# Mutations in a minibinder directed at TsaE

The target was the tRNA threonylcarbamoyladenosine biosynthesis protein TsaE from Orientia tsutsugamushi.

Target sequence: MVEIKLGNRSATKAFAQHLAVNLKPGSIVTFSGDLGAGKTFICREIIRTICGMNTIVSSPTFNVLQKYQADNFAIYHFDLYRLRDSSEIYELGIEDAWQQNICLIEWPELIEAIIPRPYISIRITMNANLERIISVVNLL

Starting minibinder sequence: MRERIEISYRREPDGTLNVFLRVDDLGFEITFRNVTRRELERHLRQLAIVYREYIERIEAAVR

In silico complex, binder last:
């Protein structure tokens, strides 16, 4: 069993920054785990690392999707918590996003079967000491 | 930047390893509990996406 423990906000930010420098157009990263565990925070830090530290990143919970423009590609930030049916994601243009862009997907469970491989799966939980426990799996 | 990196490992009687890495200044830890060498190598490849520099140090320590 492997466990990554992030003891504070700076450690969580550094995790996101380290991950971000390894992402390229076509990369897909999923974020699962408890509400409030830090999924959105990590997504924001990834977006700011790639698009610029002054980038204003809003939560996509209500709109399902927010897009951020980088040089020759975009970052698609999905929050699928409120999604009722997987067919709804095709109306959002997810197939275009997968091919040339970076996709960050919070609450991926409804669509996991259709996400093209390879992709990175991240699970985040929080322990009683408010430390984040991270699992990273590269699904080939 | 003043990183303090602690690495330790212990071979258990059943042949499994317990490996611990801590980076004090960054506030993160990586713990491998009761892993075979093959399982450790698999986990290190997956974590290298994020922590390549530190994964290389673990690999050196547990040769």
């Amino acid at each position: 069993m492997v466990e990554i423990k992030l003891g504070n906000r700076s450690a969580t930010k550094a995790f996101a920054q380290h991950l971000a420098v390894n992402l390229k157009p076509g990369s897909i990263v999923t974020f699962s785990g408890d509400l409030g565990a830090g999924k959105t925070f990590i997504c924001r830090e990834i977006i700011r690392t790639i698009c610029g530290m002054n980038t204003i990143v809003s939560s996509p919970t209500f709109n399902v999707l927010q897009k951020y423009q980088a040089d020759n590609f975009a970052i698609y930030h999905f929050d699928l918590y409120r999604l009722r049916d997987s067919s709804e994601i095709y109306e959002l243009g997810i197939e275009d996003a997968w091919q040339q862009n970076i996709c960050l997907i919070e609450w991926p469970e409804l669509i996991e079967a259709i996400i093209p491989r390879p992709y990175i799966s991240i699970r985040i939980t929080m322990n009683a000491n408010l430390e984040r426990i991270i699992s990273v799996v590269n699904l080939l | 930047m003043r990183e303090r990196i602690e690495i330790s490992y212990r071979r258990e009687p059943d042949g499994t390893l317990n490996v611990f890495l801590r980076v004090d200044d960054l506030g993160f830890e990586i713990t491998f509990r009761n892993v075979t060498r093959r399982e450790l190598e698999r986990h290190l490849r997956q974590l290298a996406i994020v922590y390549r520099e530190y994964i290389e140090r673990i690999e050196a320590a547990v040769r």

All structures and outcomes described here were predicted computationally, and none was tested by experiment.

Trial 1. Per the model, G27S left binding about level with the starting design, which remained the incumbent. G27, in the binder's third strand, formed a backbone hydrogen bond with target G7. Serine kept that bond and added nothing, suggesting that the main chain did the work here.

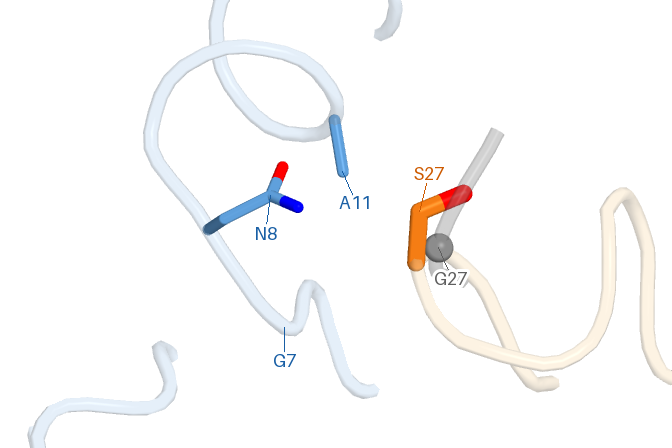
G27S near target G7, N8 and A11, with the old side chain in gray, the new in orange and target residues in blue. Dashes in these pictures mark polar contacts in a single prediction; some don't hold up in repeat predictions, and the text doesn't count them.

Trial 2. Introduced into the incumbent, F32R produced a large loss in predicted binding and was discarded. F32, on the third strand, had rested against target V2; with arginine, the complex could not be modelled reliably. A charged group was probably a poor partner for the nonpolar valine.

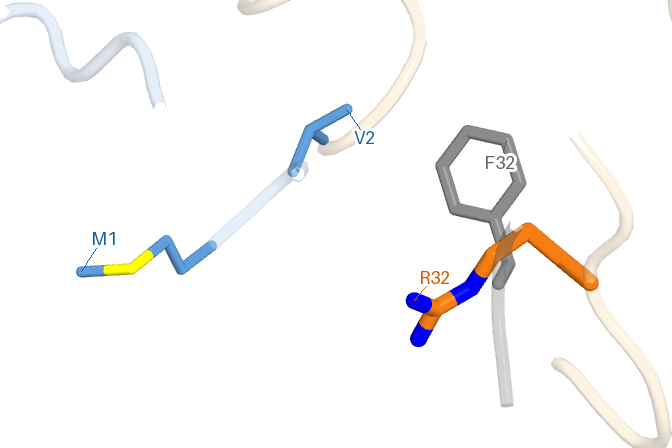
F32R beside target M1 and V2.

Trial 3. For G27P, the prediction was sharply reduced binding, and the incumbent stood. No dependable binding geometry emerged. Proline lacks an amide hydrogen and restricts the main chain, either of which could have disrupted the backbone pairing with target G7 that glycine and serine both allowed.

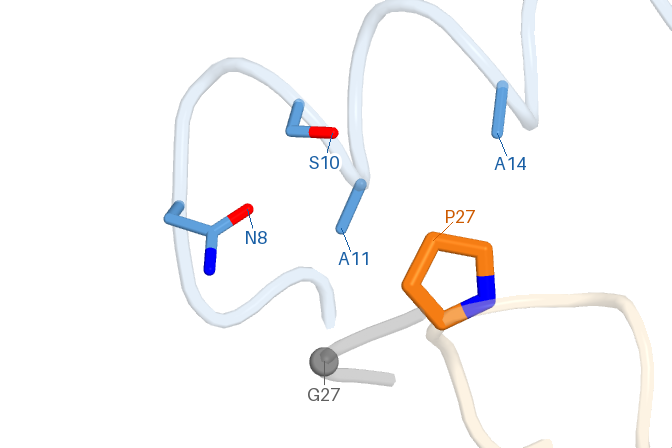
G27P with target N8, S10, A11 and A14.

Trial 4. When F20I/R33T/H43Y was tried, modelled binding rose, and the variant became the incumbent. In the binder's first helix, H43 had contacted target V2, whereas the longer tyrosine also reached target M1. On the third strand, T33 kept arginine's backbone hydrogen bond to target M1 but gave up its salt bridge to target E3. Position 20, on the second strand, had no persistent target contact before or after. The added packing may have helped, but the trial did not separate the mutations.

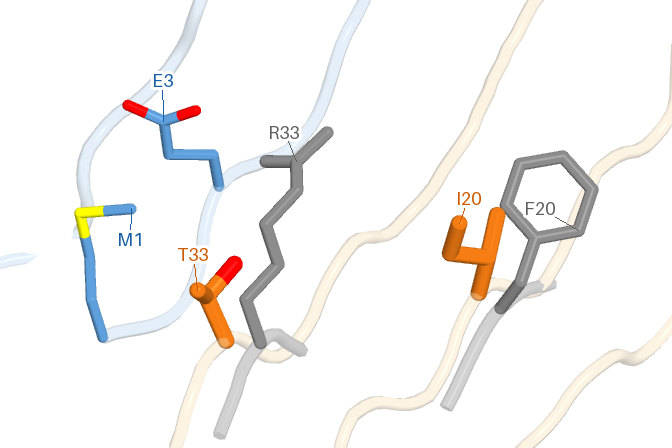
R33T and F20I, with target M1 and E3.

Trial 5. There was reason to expect much weaker binding from V50T, which was rejected. V50, in the first helix, had packed against target F15 and H18 while its backbone hydrogen-bonded to the latter. The variant could not be placed with confidence. Threonine is nearly valine's shape, so the likely cost was burying a hydroxyl where a methyl had been.

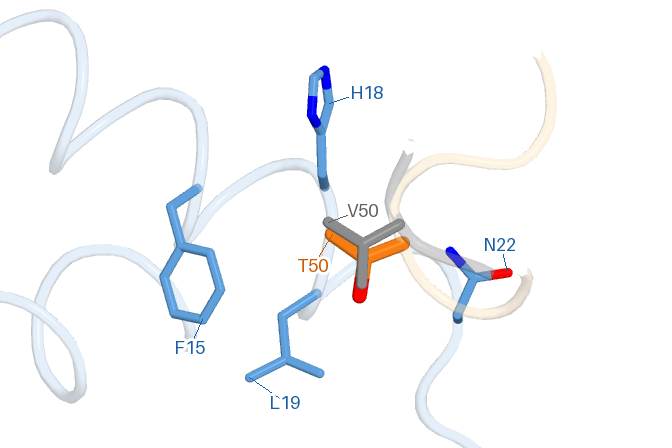
V50T among target F15, H18, L19 and N22.

Trial 6. According to the model, binding moved upward after L26E, and the mutation was carried forward. The binder's loop leucine had only grazed target N8 and A11. Glutamate lay against target H18 and hydrogen-bonded to it. The gain may have come from that pairing, or from replacing a poorly buried hydrophobic group with one suited to water.

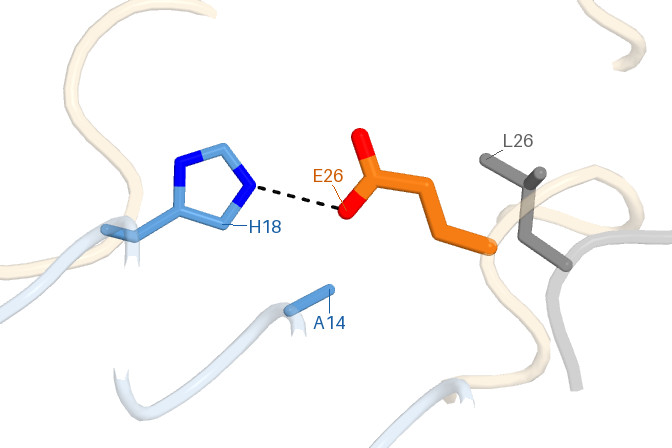
L26E with target A14 and H18.

Trial 7. Placed in the incumbent, E29L/V35F/Y43Q caused a steep loss in computed binding and was dropped. On the third strand, E29 had made a backbone hydrogen bond and a salt bridge with target K5, while V35 had brushed target M1. Binder Y43 had covered target M1 and V2. No credible complex remained, and the lost charge, added bulk or missing ring could each have contributed.

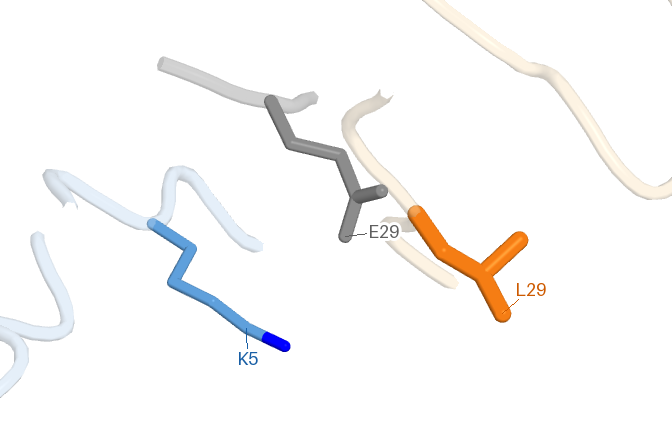
E29L near target K5, with the variant laid onto the earlier design's pose.

Trial 8. The prediction for I30M/Q46T/Y51F was reduced binding, so the incumbent stayed. On the third strand, M30 packed against target I4 as isoleucine had. In the first helix, T46 settled against target V136, V137 and N138, which glutamine had scarcely reached. In the following loop, F51 retained tyrosine's contacts with target F15 and H18 but lost I4. Binder F28 and V35 gained packing, while E26 lost its hydrogen bond to target H18. No single mutation could be blamed.

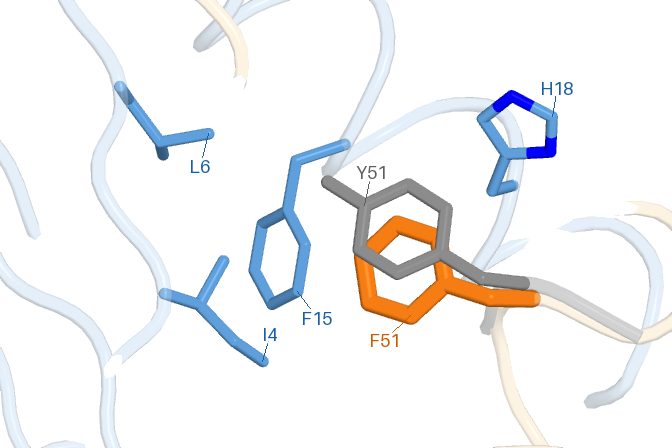
Y51F among target I4, L6, F15 and H18.

Trial 9. With F28Q, binding dropped in the model, and the mutation was set aside. F28, on the third strand, had lightly touched target K5 and L6; glutamine packed against target L6, A11 and A14. Hydrogen bonds appeared from binder D24 to target H18, and from binder R52 and the V50 backbone to target N22. However, binder E26 lost its bond to target H18, and Y51 left target I4 and F15. The new polar contacts apparently did not repay the lost nonpolar packing.

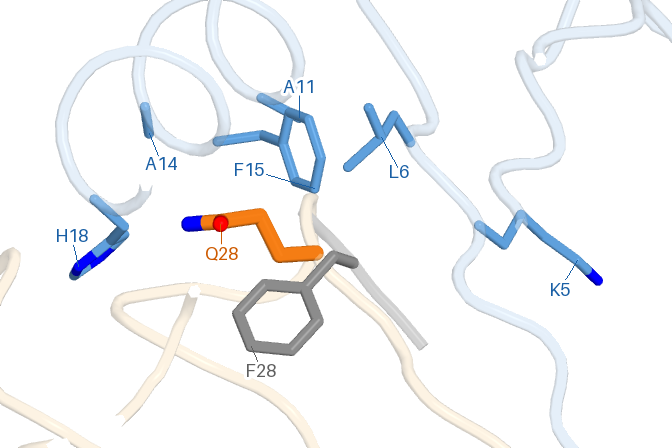
F28Q with target K5, L6, A11, A14, F15 and H18.

Trial 10. T31V was expected to make binding neither appreciably stronger nor weaker, and was not retained. Valine preserved this third-strand position's backbone hydrogen bond to target E3 and added packing against target K5. Binder F28 gained contact with target L6, but E29 lost its salt bridge to target K5. Both branched residues suit a strand, and the gains and losses may have cancelled.

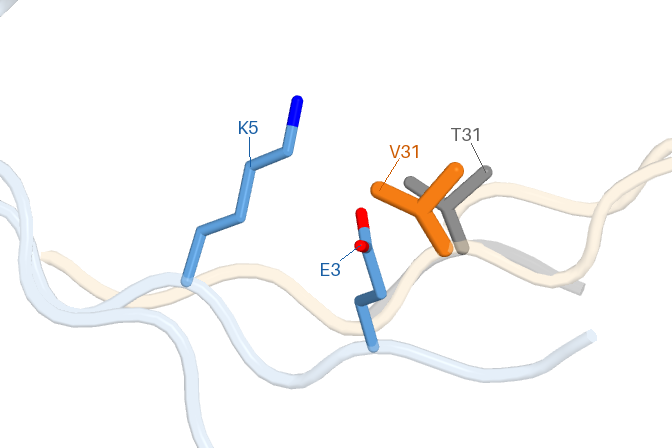
T31V beside target E3 and K5.

Trial 11. Modelled binding after Y51N fell far below that of the incumbent, which was kept. The binder's loop tyrosine had spanned target I4, on a strand, and F15 and H18, on a helix. Asparagine yielded no trustworthy pose, probably because a short polar amide could not fill the space between those elements.

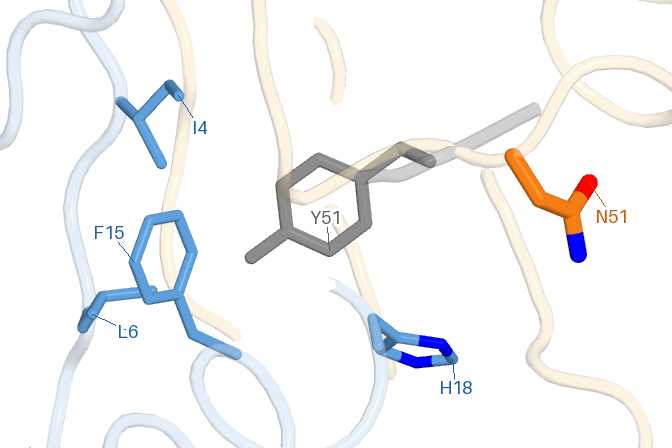
Y51N laid onto the earlier design's pose, with target I4, L6, F15 and H18.

Trial 12. Introducing Y43W produced a loss in predicted binding, and tyrosine stayed. Tryptophan maintained the helix's contact with target V2 but no longer engaged target M1, although binder F28 gained packing against target L6. The larger ring seemed a poorer match for the target's amino terminus.

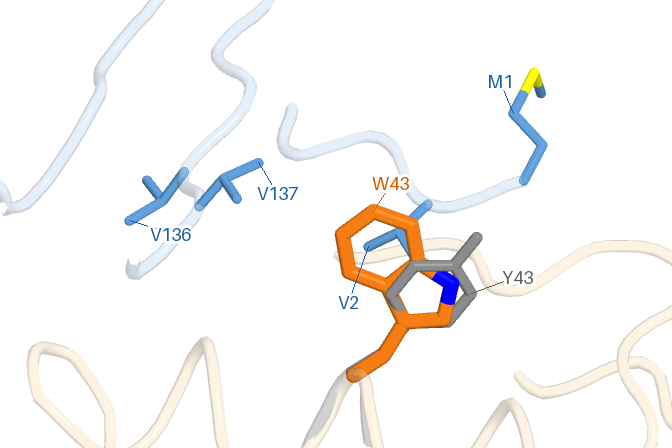
Y43W with target M1, V2, V136 and V137.

Trial 13. For F28L, the prediction was enhanced binding, and this variant became the incumbent. Leucine only skimmed target I4, K5 and L6, much as phenylalanine had skimmed the latter two. Binder Q46 gained packing against target L140, while I49 lost target I120, V50 lost target L19, and E26 lost its hydrogen bond to target H18. These contacts did not readily explain the improvement, but suggested that the E26 bond was dispensable.

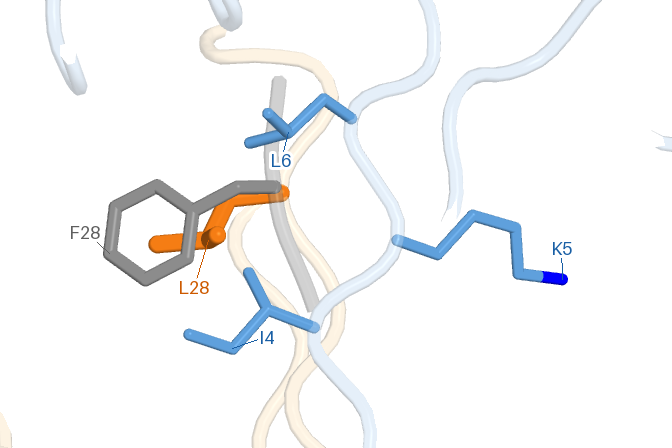
F28L alongside target I4, K5 and L6.

Trial 14. When Y43R was tried, computed binding declined, and the incumbent held. Arginine reached target V2 but not M1. Binder Q46, I49 and Y51 lost packing against target L140, N22 and I4, respectively. These losses apparently outweighed the contacts gained by binder E26 with target A14 and H18, and by binder L47 with target V136.

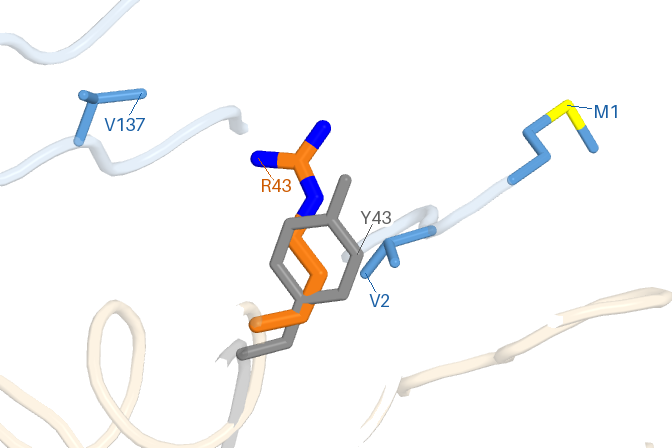
Y43R with target M1, V2 and V137.

Trial 15. There was reason to expect essentially unchanged binding from E53D, which was not adopted. Neither residue at this position in the binder's second helix made lasting contact with the target. Shortening the side chain while keeping its charge presumably left the interface undisturbed.

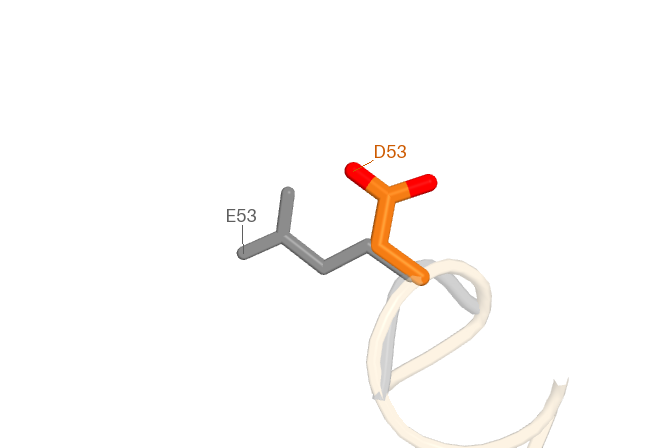
E53D, with no target residue close enough to be drawn.

Trial 16. Per the model, binding moved downward after Y43F, and the incumbent was retained. Removing the hydroxyl preserved contact with target V2 but not M1. Binder Q46, I49 and Y51 again lost packing against target L140, N22 and I4, though E26 engaged target A14 and H18, and Q46 shifted to target V137. Histidine, tryptophan and arginine had also missed target M1, suggesting that tyrosine's particular reach mattered more than aromaticity alone.

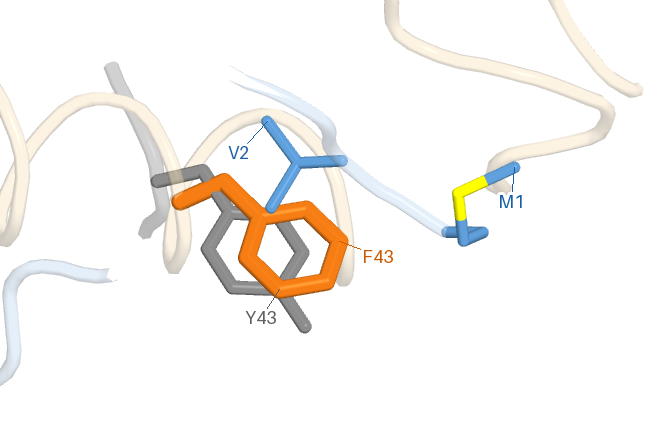
Y43F beside target M1 and V2.

Trial 17. Introduced together, E29R/T31M/F32I lowered predicted binding and were not kept. The third strand's backbone bonds to target K5 and E3 survived, but R29 replaced the salt bridge to target K5 with a nearby like charge, and I32 made only glancing contact with target M1 and V2. Binder Y43 lost target M1, and packing shifted around binder Q46, I49 and V50. Repulsion and poorer coverage of target V2 were plausible causes, although neither was isolated.

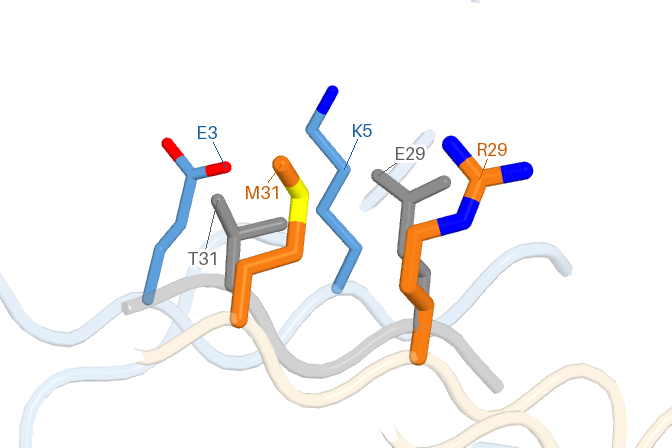
E29R and T31M opposite target E3 and K5.

The best design overall came from trial 13 and carried F20I/L26E/F28L/R33T/H43Y. Its interface was modelled with confidence, and its predicted binding was far better than that of the starting design.

Final sequence: MRERIEISYRREPDGTLNVILRVDDEGLEITFTNVTRRELERYLRQLAIVYREYIERIEAAVR

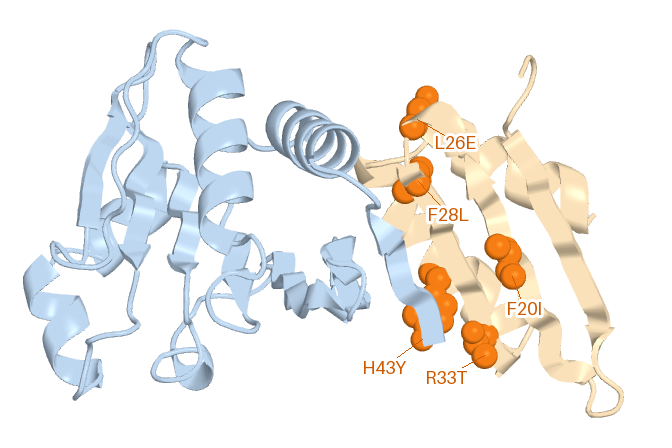
The whole final complex, with the target in pale blue, the binder in pale orange and side chains that differ from the start as orange spheres.

For this target, the predictions favored a binder strand paired with the amino-terminal segment, joining the backbones of binder positions 27, 29, 31 and 33 to target G7, K5, E3 and M1. Glycine or serine served at 27, and threonine or valine at 31. The preferred strand presented glutamate at 29 to target K5, isoleucine at 30 to target I4, and phenylalanine at 32 to target V2. Leucine at 28 and glutamate at 26 were also favored, for less certain reasons.

Beside that strand, the predictions favored closely fitted, largely nonpolar packing: binder Y43 over target M1 and V2, V50 against target F15 and H18, and Y51 bridging target I4, F15 and H18. Binder Q46, L47 and I49 extended this surface across target L140, I4, N22 and L139. The models argued against proline at binder position 27, glutamine at 28, arginine at 32, small polar residues at 50 or 51, and tryptophan, arginine or phenylalanine at 43. Positive charge at 29 also looked unfavorable, though it was tried only alongside other mutations.